Q: The target is a DJ-1/PfpI family protein from Paenibacillus odorifer: MRKEVLMFLSNGYADWESGYISAELNKPESEYKVSTVALTSDNVKSMGGFTVVPDYTIDSLPAQYEMLILIGGTGWKDNSAITPVIEKCLQESVPIAAICDATTFFG

The starting nanobody, numbered sequentially, is: QVQLVESGGGLVQAGGSLRLSCTASGYPIINLLVAWYRQAPGKERELVAAILPNGFIAYADSVKGRFTISRDNTKNTVSLQMDSLKPEDTAVYYCNAHVFDLRPPRVGHFWGQGTQVTVSS

Structure prediction before any mutation:
């Protein structure tokens, strides 16, 4: 079975960060699969205008996952409710990728 | 390649203070998740504190109110101010950085060499 990686998305998330990372990790030859997480079950709107239905909320996470990816964007200051998830990951040594603005993609 | 150099460990009496520093080279510290972990003899490594690129800070319950993590971007350094030290804080303290590589996407984990903190009663 492929190892599950959680990608946290909030309104205003950066498409270029989430899009590149999920495309690479979801390739057929990858050992990973990416699932999305949001604060609530409400749809999440990207900076680029895409609407995403989250796979999980912070209250419905799977028991085990390999990594938490925090996608940046304009709405990040409003995401304090993810704090317990971040703390649990750090405590349990689950790797966290905290992605700043990926302006290097546009070079 | 991120390299981390810790400093500031030592011997201190209970109730005293120490300031640990972790200086990064090869990458701007503002773009790193930097965490302090500690490991006492015979115990598992445990989280102490972390600071994320967006400024989010987390502390272990056992150190809240006594330890303060901070970042100085001009010196490319993350510091851990440790006040009101207790014998239970005795451990090797490790600086850890998470770097997310984009080509291909992966998390790089970089560790410092560790610095001993000993709190005598």
């Amino acid at each position: 079975m492929r190892k599950e990686v959680l990608m946290f998305l909030s309104n205003g998330y950066a498409d270029w960060e989430s899009g590149y990372i999920s495309a690479e990790l979801n390739k057929p030859e990858s050992e990973y699969k990416v699932s999305t997480v949001a604060l609530t079950s409400d749809n999440v709107k990207s900076m680029g205008g895409f609407t995403v239905v989250p796979d999980y909320t912070i209250d419905s996470l799977p028991a085990q996952y390999e990594m938490l990816i925090l996608i940046g964007g304009t709405g990040w200051k409003d995401n304090s409710a993810i704090t317990p998830v971040i703390e649990k990951c750090l405590q349990e040594s689950v790797p966290i990728a905290a992605i700043c603005d990926a302006t290097t993609f546009f070079g | 390649q991120v390299q981390l150099v810790e400093s500031g460990g030592g011997l201190v009496q209970a109730g005293g203070s120490l300031r640990l520093s972790c200086t990064a080279s090869g990458y701007p510290i503002i773009n790193l998740l930097v965490a302090w972990y500690r490991q006492a003899p015979g115990k598992e490594r445990e989280l102490v504190a972390a600071i994320l690129p967006n400024g989010f800070i987390a502390y272990a319950d056992s150190v809240k109110g006594r330890f303060t993590i901070s970042r100085d971007n001009t010196k490319n350094t993350v510091s851990l101010q440790m006040d009101s030290l207790k014998p239970e804080d005795t451990a090797v303290y490790y600086c850890n950085a998470h770097v997310f590589d984009l080509r291909p996407p992966r998390v790089g984990h970089f560790w410092g060499q560790g610095t001993q903190v000993t709190v005598s009663s």

A: Every structure and outcome here is predicted by a model, and none is measured.

Q: The first trial is N31I, in the binder's CDR1. What does it do?

A: The starting design has no reliable pose, so N31 has no assignable contacts. The swap underperforms in silico. Binding remains unresolved, leaving no structural explanation, and the start stays the parent, the best design so far.

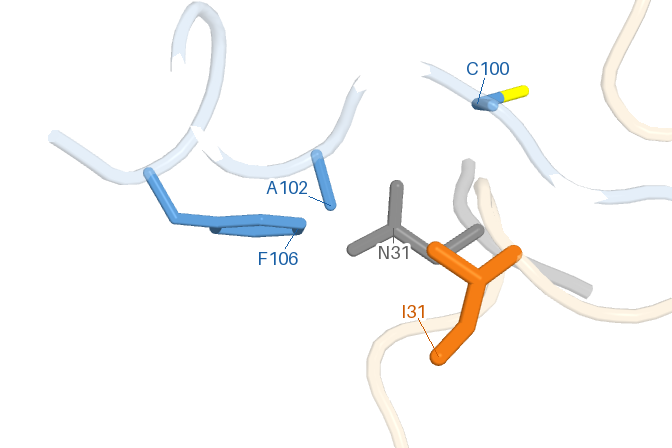
N31I near target C100, A102 and F106, with the old side chain gray, the new one orange and target residues blue. In every panel, a dashed line is a polar contact in that particular model; the text counts only contacts that most of the models share.

Q: What about F100I, in CDR3?

A: F100's partners are likewise uncertain. Trading its ring for a branched side chain is expected to reduce affinity, and no dependable pose emerges to show why.

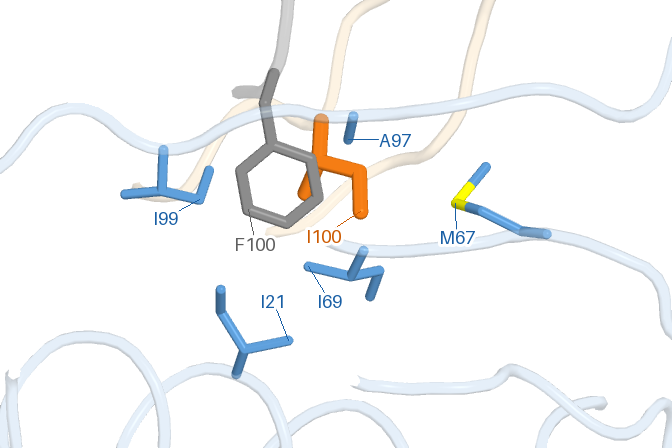
F100I with target I21, M67, I69, A97 and I99.

Q: And L33I, in CDR1?

A: L33 cannot yet be placed against the target. Moving its branch nearer the backbone is predicted to destabilize the complex, whose geometry stays unclear.

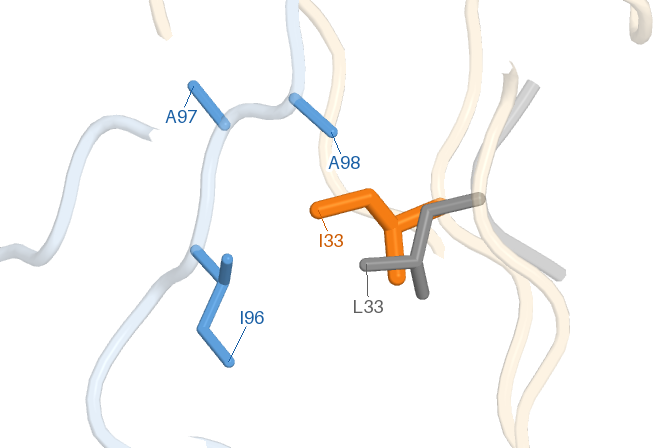
L33I with target I96, A97 and A98.

Q: How does F100M fare?

A: It replaces the same unplaced ring and also underperforms in silico, without a settled pose. Since isoleucine and methionine are both hydrophobic, the ring's size or flatness may matter.

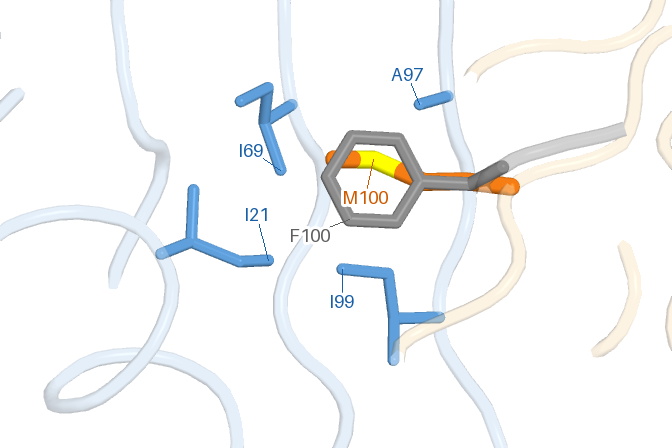
F100M with target I21, I69, A97 and I99.

Q: What happens with P105G, in CDR3?

A: P105 has no trustworthy contacts in this parent. The swap is expected to reduce affinity. The pose remains uncertain, though glycine may loosen a loop that proline stiffens.

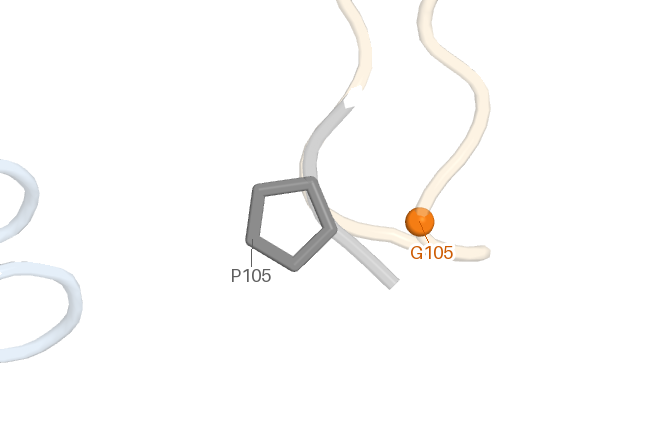
P105G, with the old binder laid onto the new pose and no target residue close enough to draw.

Q: And H98Q, also in CDR3?

A: H98's partners are unknown too. This swap is predicted to stabilize the complex and becomes the parent. A credible pose appears, with Q98 hydrogen-bonding to the backbone of target I96. A flexible amide may reach that strand more easily than a histidine ring.

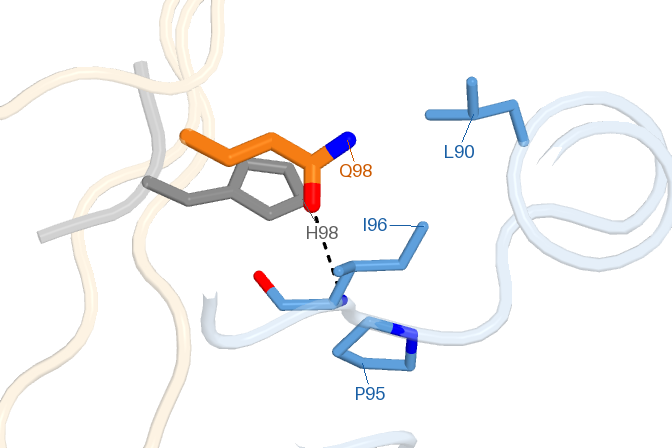
H98Q with target L90, P95 and I96.

Q: What does A58Y/R103H do?

A: A58, in CDR2, only grazes target T83 and E87. R103, in CDR3, rests on and hydrogen-bonds to target Y20 and forms a salt bridge with E24. Together the swaps leave predicted affinity about unchanged, so the parent stays.

Y58 lies against target E87 and L90, while H103 packs against and hydrogen-bonds to E24. Binder L102 gains target L25, but binder L47 loses E87 and F100 loses I99. Gains and losses may cancel, though neither swap is isolated.

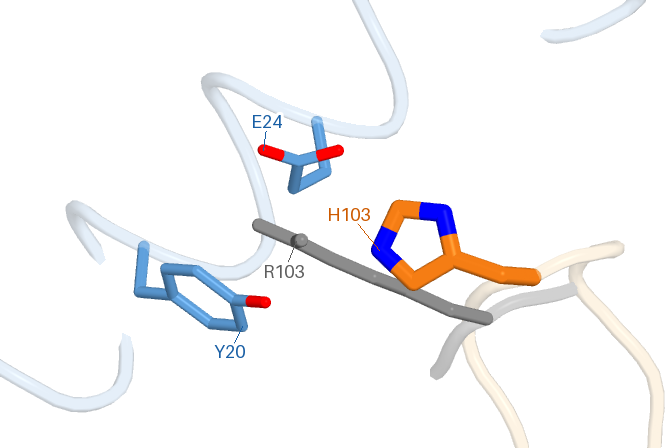
R103H, from A58Y/R103H, with target Y20 and E24.

Q: How about L52F/F100T?

A: L52, in CDR2, sits on target A98, and F100 covers target M67, A97 and I99. The pair underperforms in silico, and the pose becomes unreliable. Small, polar threonine probably covers that hydrophobic patch poorly, which fits the earlier swaps at 100, but L52F could also be responsible.

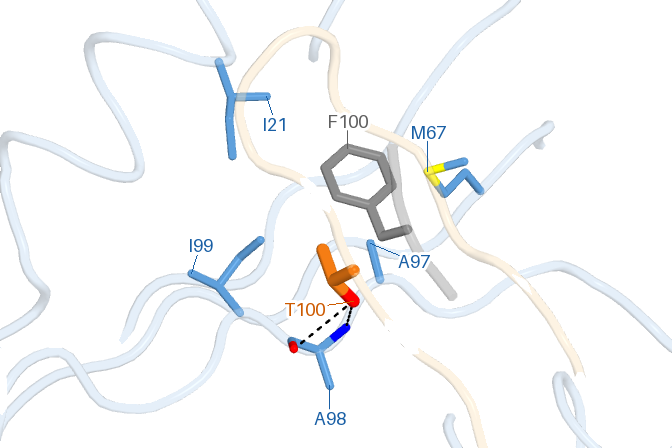
F100T, from L52F/F100T, with target I21, M67, A97, A98 and I99.

Q: What comes of F56I, in CDR2?

A: F56 nestles against target W76, T83 and I86. Isoleucine performs about equally in silico and is not kept. It touches the same residues, so hydrophobic bulk seems sufficient here without a ring. Elsewhere, binder L52, A58 and P105 gain target I86, E87 and E24 respectively, while binder L47 loses E87.

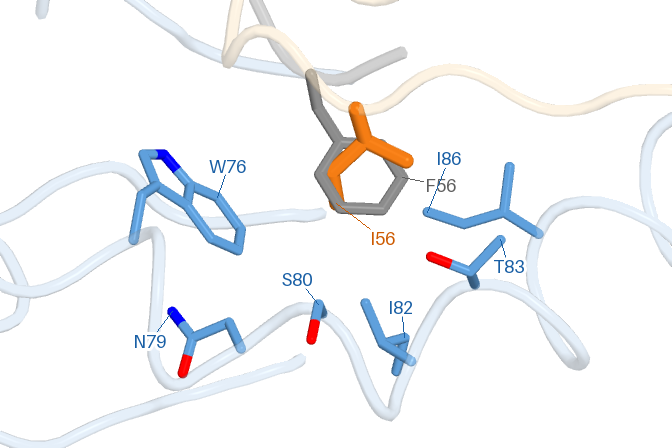
F56I with target W76, N79, S80, I82, T83 and I86.

Q: And A58R?

A: It replaces the alanine skimming target T83 and E87, and is predicted to destabilize the complex severely. No credible pose remains. Although arginine could in principle pair with E87, it may be too long to fit against this helix.

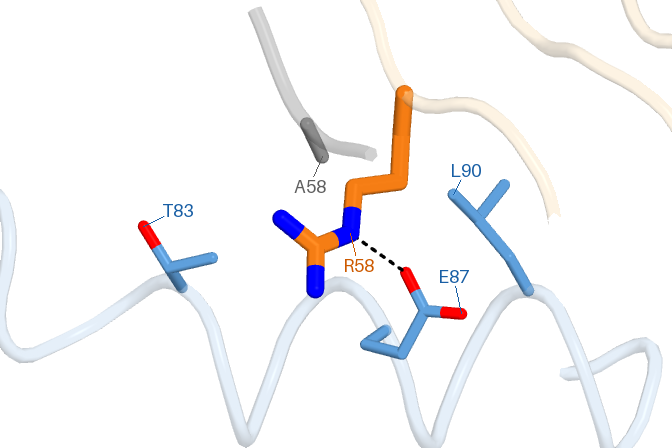
A58R with target T83, E87 and L90.

Q: What about A58V?

A: Starting from that same light contact, valine is expected to enhance affinity greatly and becomes the parent. V58 packs against target T83, I86 and E87. Its compact, branched side chain probably fills space that alanine leaves empty without crowding the helix.

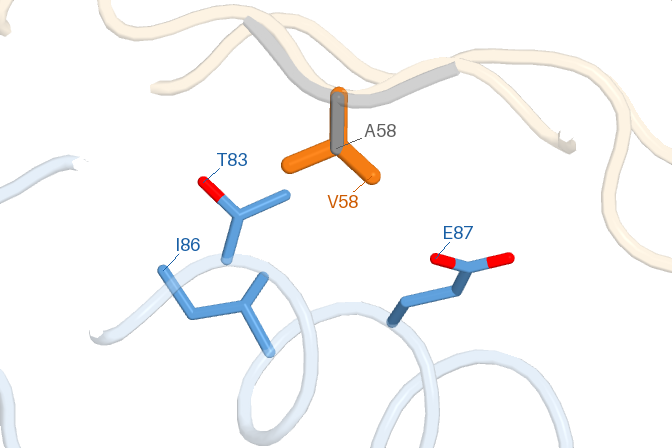
A58V with target T83, I86 and E87.

Q: How does V58Y/V107I fare?

A: V58 has those helix contacts, and V107, in CDR3, touches target M67 and P95. The pair underperforms by a wide margin in silico.

I107 keeps both partners. Y58 gives up target T83 and I86, lying on E87 and L90 and hydrogen-bonding to Q91. Binder F100 gains target I21, but in the framework, Y37 loses its packing and hydrogen bond with target L90, and L47 loses E87. Tyrosine plausibly forfeits valine's snug fit and displaces its neighbors, though V107I may contribute.

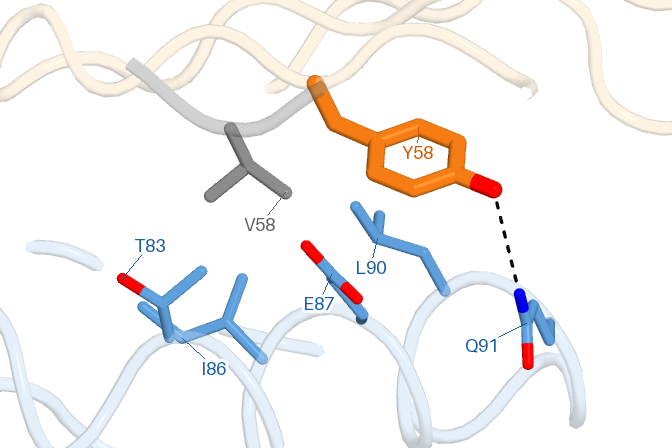
V58Y, from V58Y/V107I, with target T83, I86, E87, L90 and Q91.

Q: What happens with N31R/D101S?

A: N31 just brushes target T104, and the binder's D101, in CDR3, has no persistent target contact. The pair is predicted to stabilize the complex and is carried forward.

R31 forms a salt bridge with the target's own D101 and hydrogen-bonds to T103, while binder S101 makes no lasting contact. Binder F56 gains target N79, Q98 loses its bond to I96, and V107 loses M67. Both swaps make the binder more positive, which may suit this acidic target, but their shares cannot be separated.

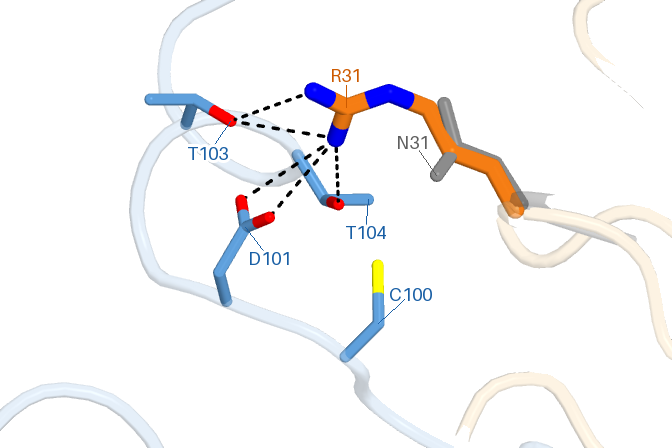
N31R, from N31R/D101S, with target C100, D101, T103 and T104.

Q: And L102M, in CDR3?

A: L102 lies across target Y20, I21, E24 and L25. Expected affinity hardly changes, and leucine stays. M102 packs only on Y20 and I21, adding a backbone hydrogen bond to Y20. Binder Q98 regains its bond to target I96 and P105 gains E24, while F100 trades M67 for I21, and R103 loses its Y20 bond and E24 packing. The loop seems to rearrange without net benefit.

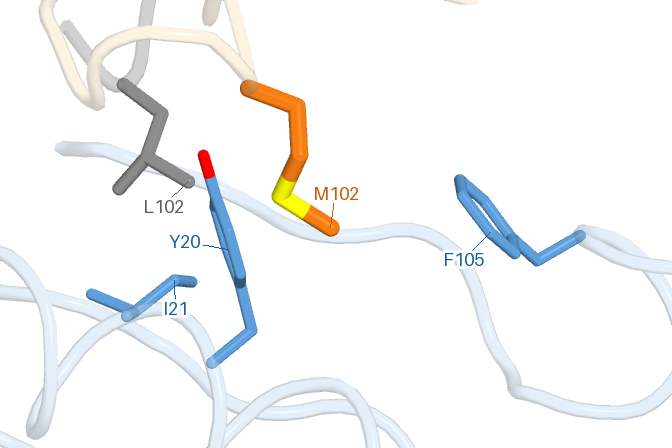
L102M, with the old binder laid onto the new pose, beside target Y20, I21 and F105.

Q: What does G108D do?

A: G108, in CDR3, makes no sustained contact with the target. The swap outperforms the parent in silico and is kept. D108 makes none either, so contacts do not explain the gain. Replacing glycine might restrain the loop.

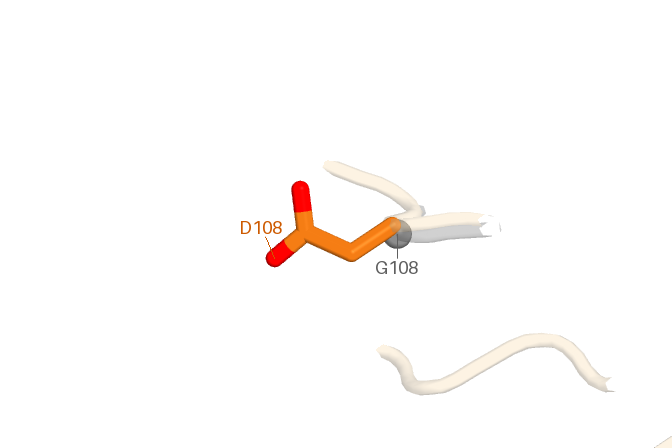
G108D, with no target residue close enough to draw.

Q: How about L33M?

A: L33 now rests on target L90. Methionine leaves the complex's predicted stability about the same and is not adopted. M33 reaches target I96, A97 and A98 instead. Binder P53 gains target C100, L102 gains F105, and Q98 again bonds to I96. One hydrophobic contact apparently substitutes for another.

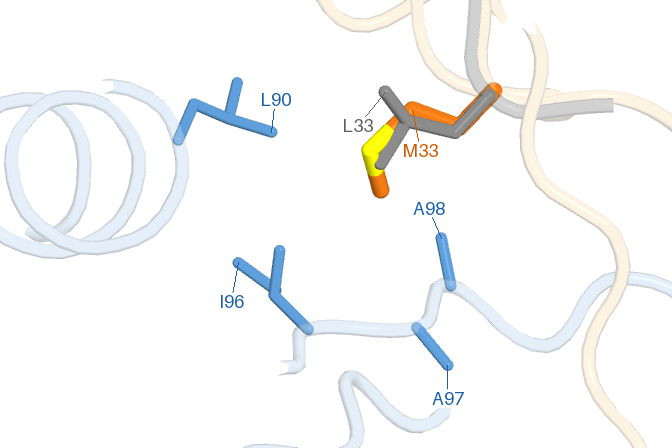
L33M with target L90, I96, A97 and A98.

Q: Which design is best overall?

A: The one carrying N31R/A58V/H98Q/D101S/G108D, which far outperforms the start in silico and has a confidently predicted interface: QVQLVESGGGLVQAGGSLRLSCTASGYPIIRLLVAWYRQAPGKERELVAAILPNGFIVYADSVKGRFTISRDNTKNTVSLQMDSLKPEDTAVYYCNAQVFSLRPPRVDHFWGQGTQVTVSS

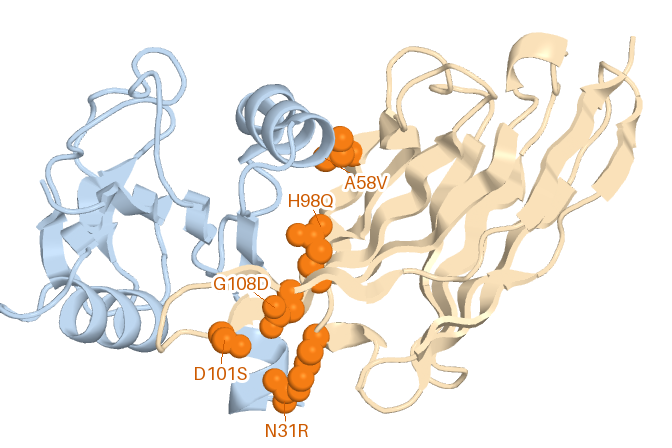
The whole final complex, target pale blue and binder pale orange, with side chains that differ from the start as orange spheres.

Q: What does this target want from a binder?

A: The predictions favor hydrophobic coverage with polar contacts around it. Against the target's T83, I86 and E87, they favor compact valine at binder 58. Beside it, phenylalanine or isoleucine at 56 covers target W76 and I86. Binder L33, Y37 and L47 gather around target L90, with framework hydrogen bonds to L90 and Q91.

On the target's strands, binder F100 covers M67, I69, A97 and I99, while L52 and P53 meet A98. Leucine or methionine at 102 suits target Y20 and I21, R103 pairs with E24, and P105 sits on L25, Y32 and M67.

Q98, D108 and the R31/S101 pair are also favored, although the final model shows no steady contact for Q98, S101 or D108, and R31 only packs on target T103.

The predictions argue against long or bulky residues at 58 and, less firmly because the poses are uncertain, against replacing F100, glycine at 105, and isoleucine at 31 or 33.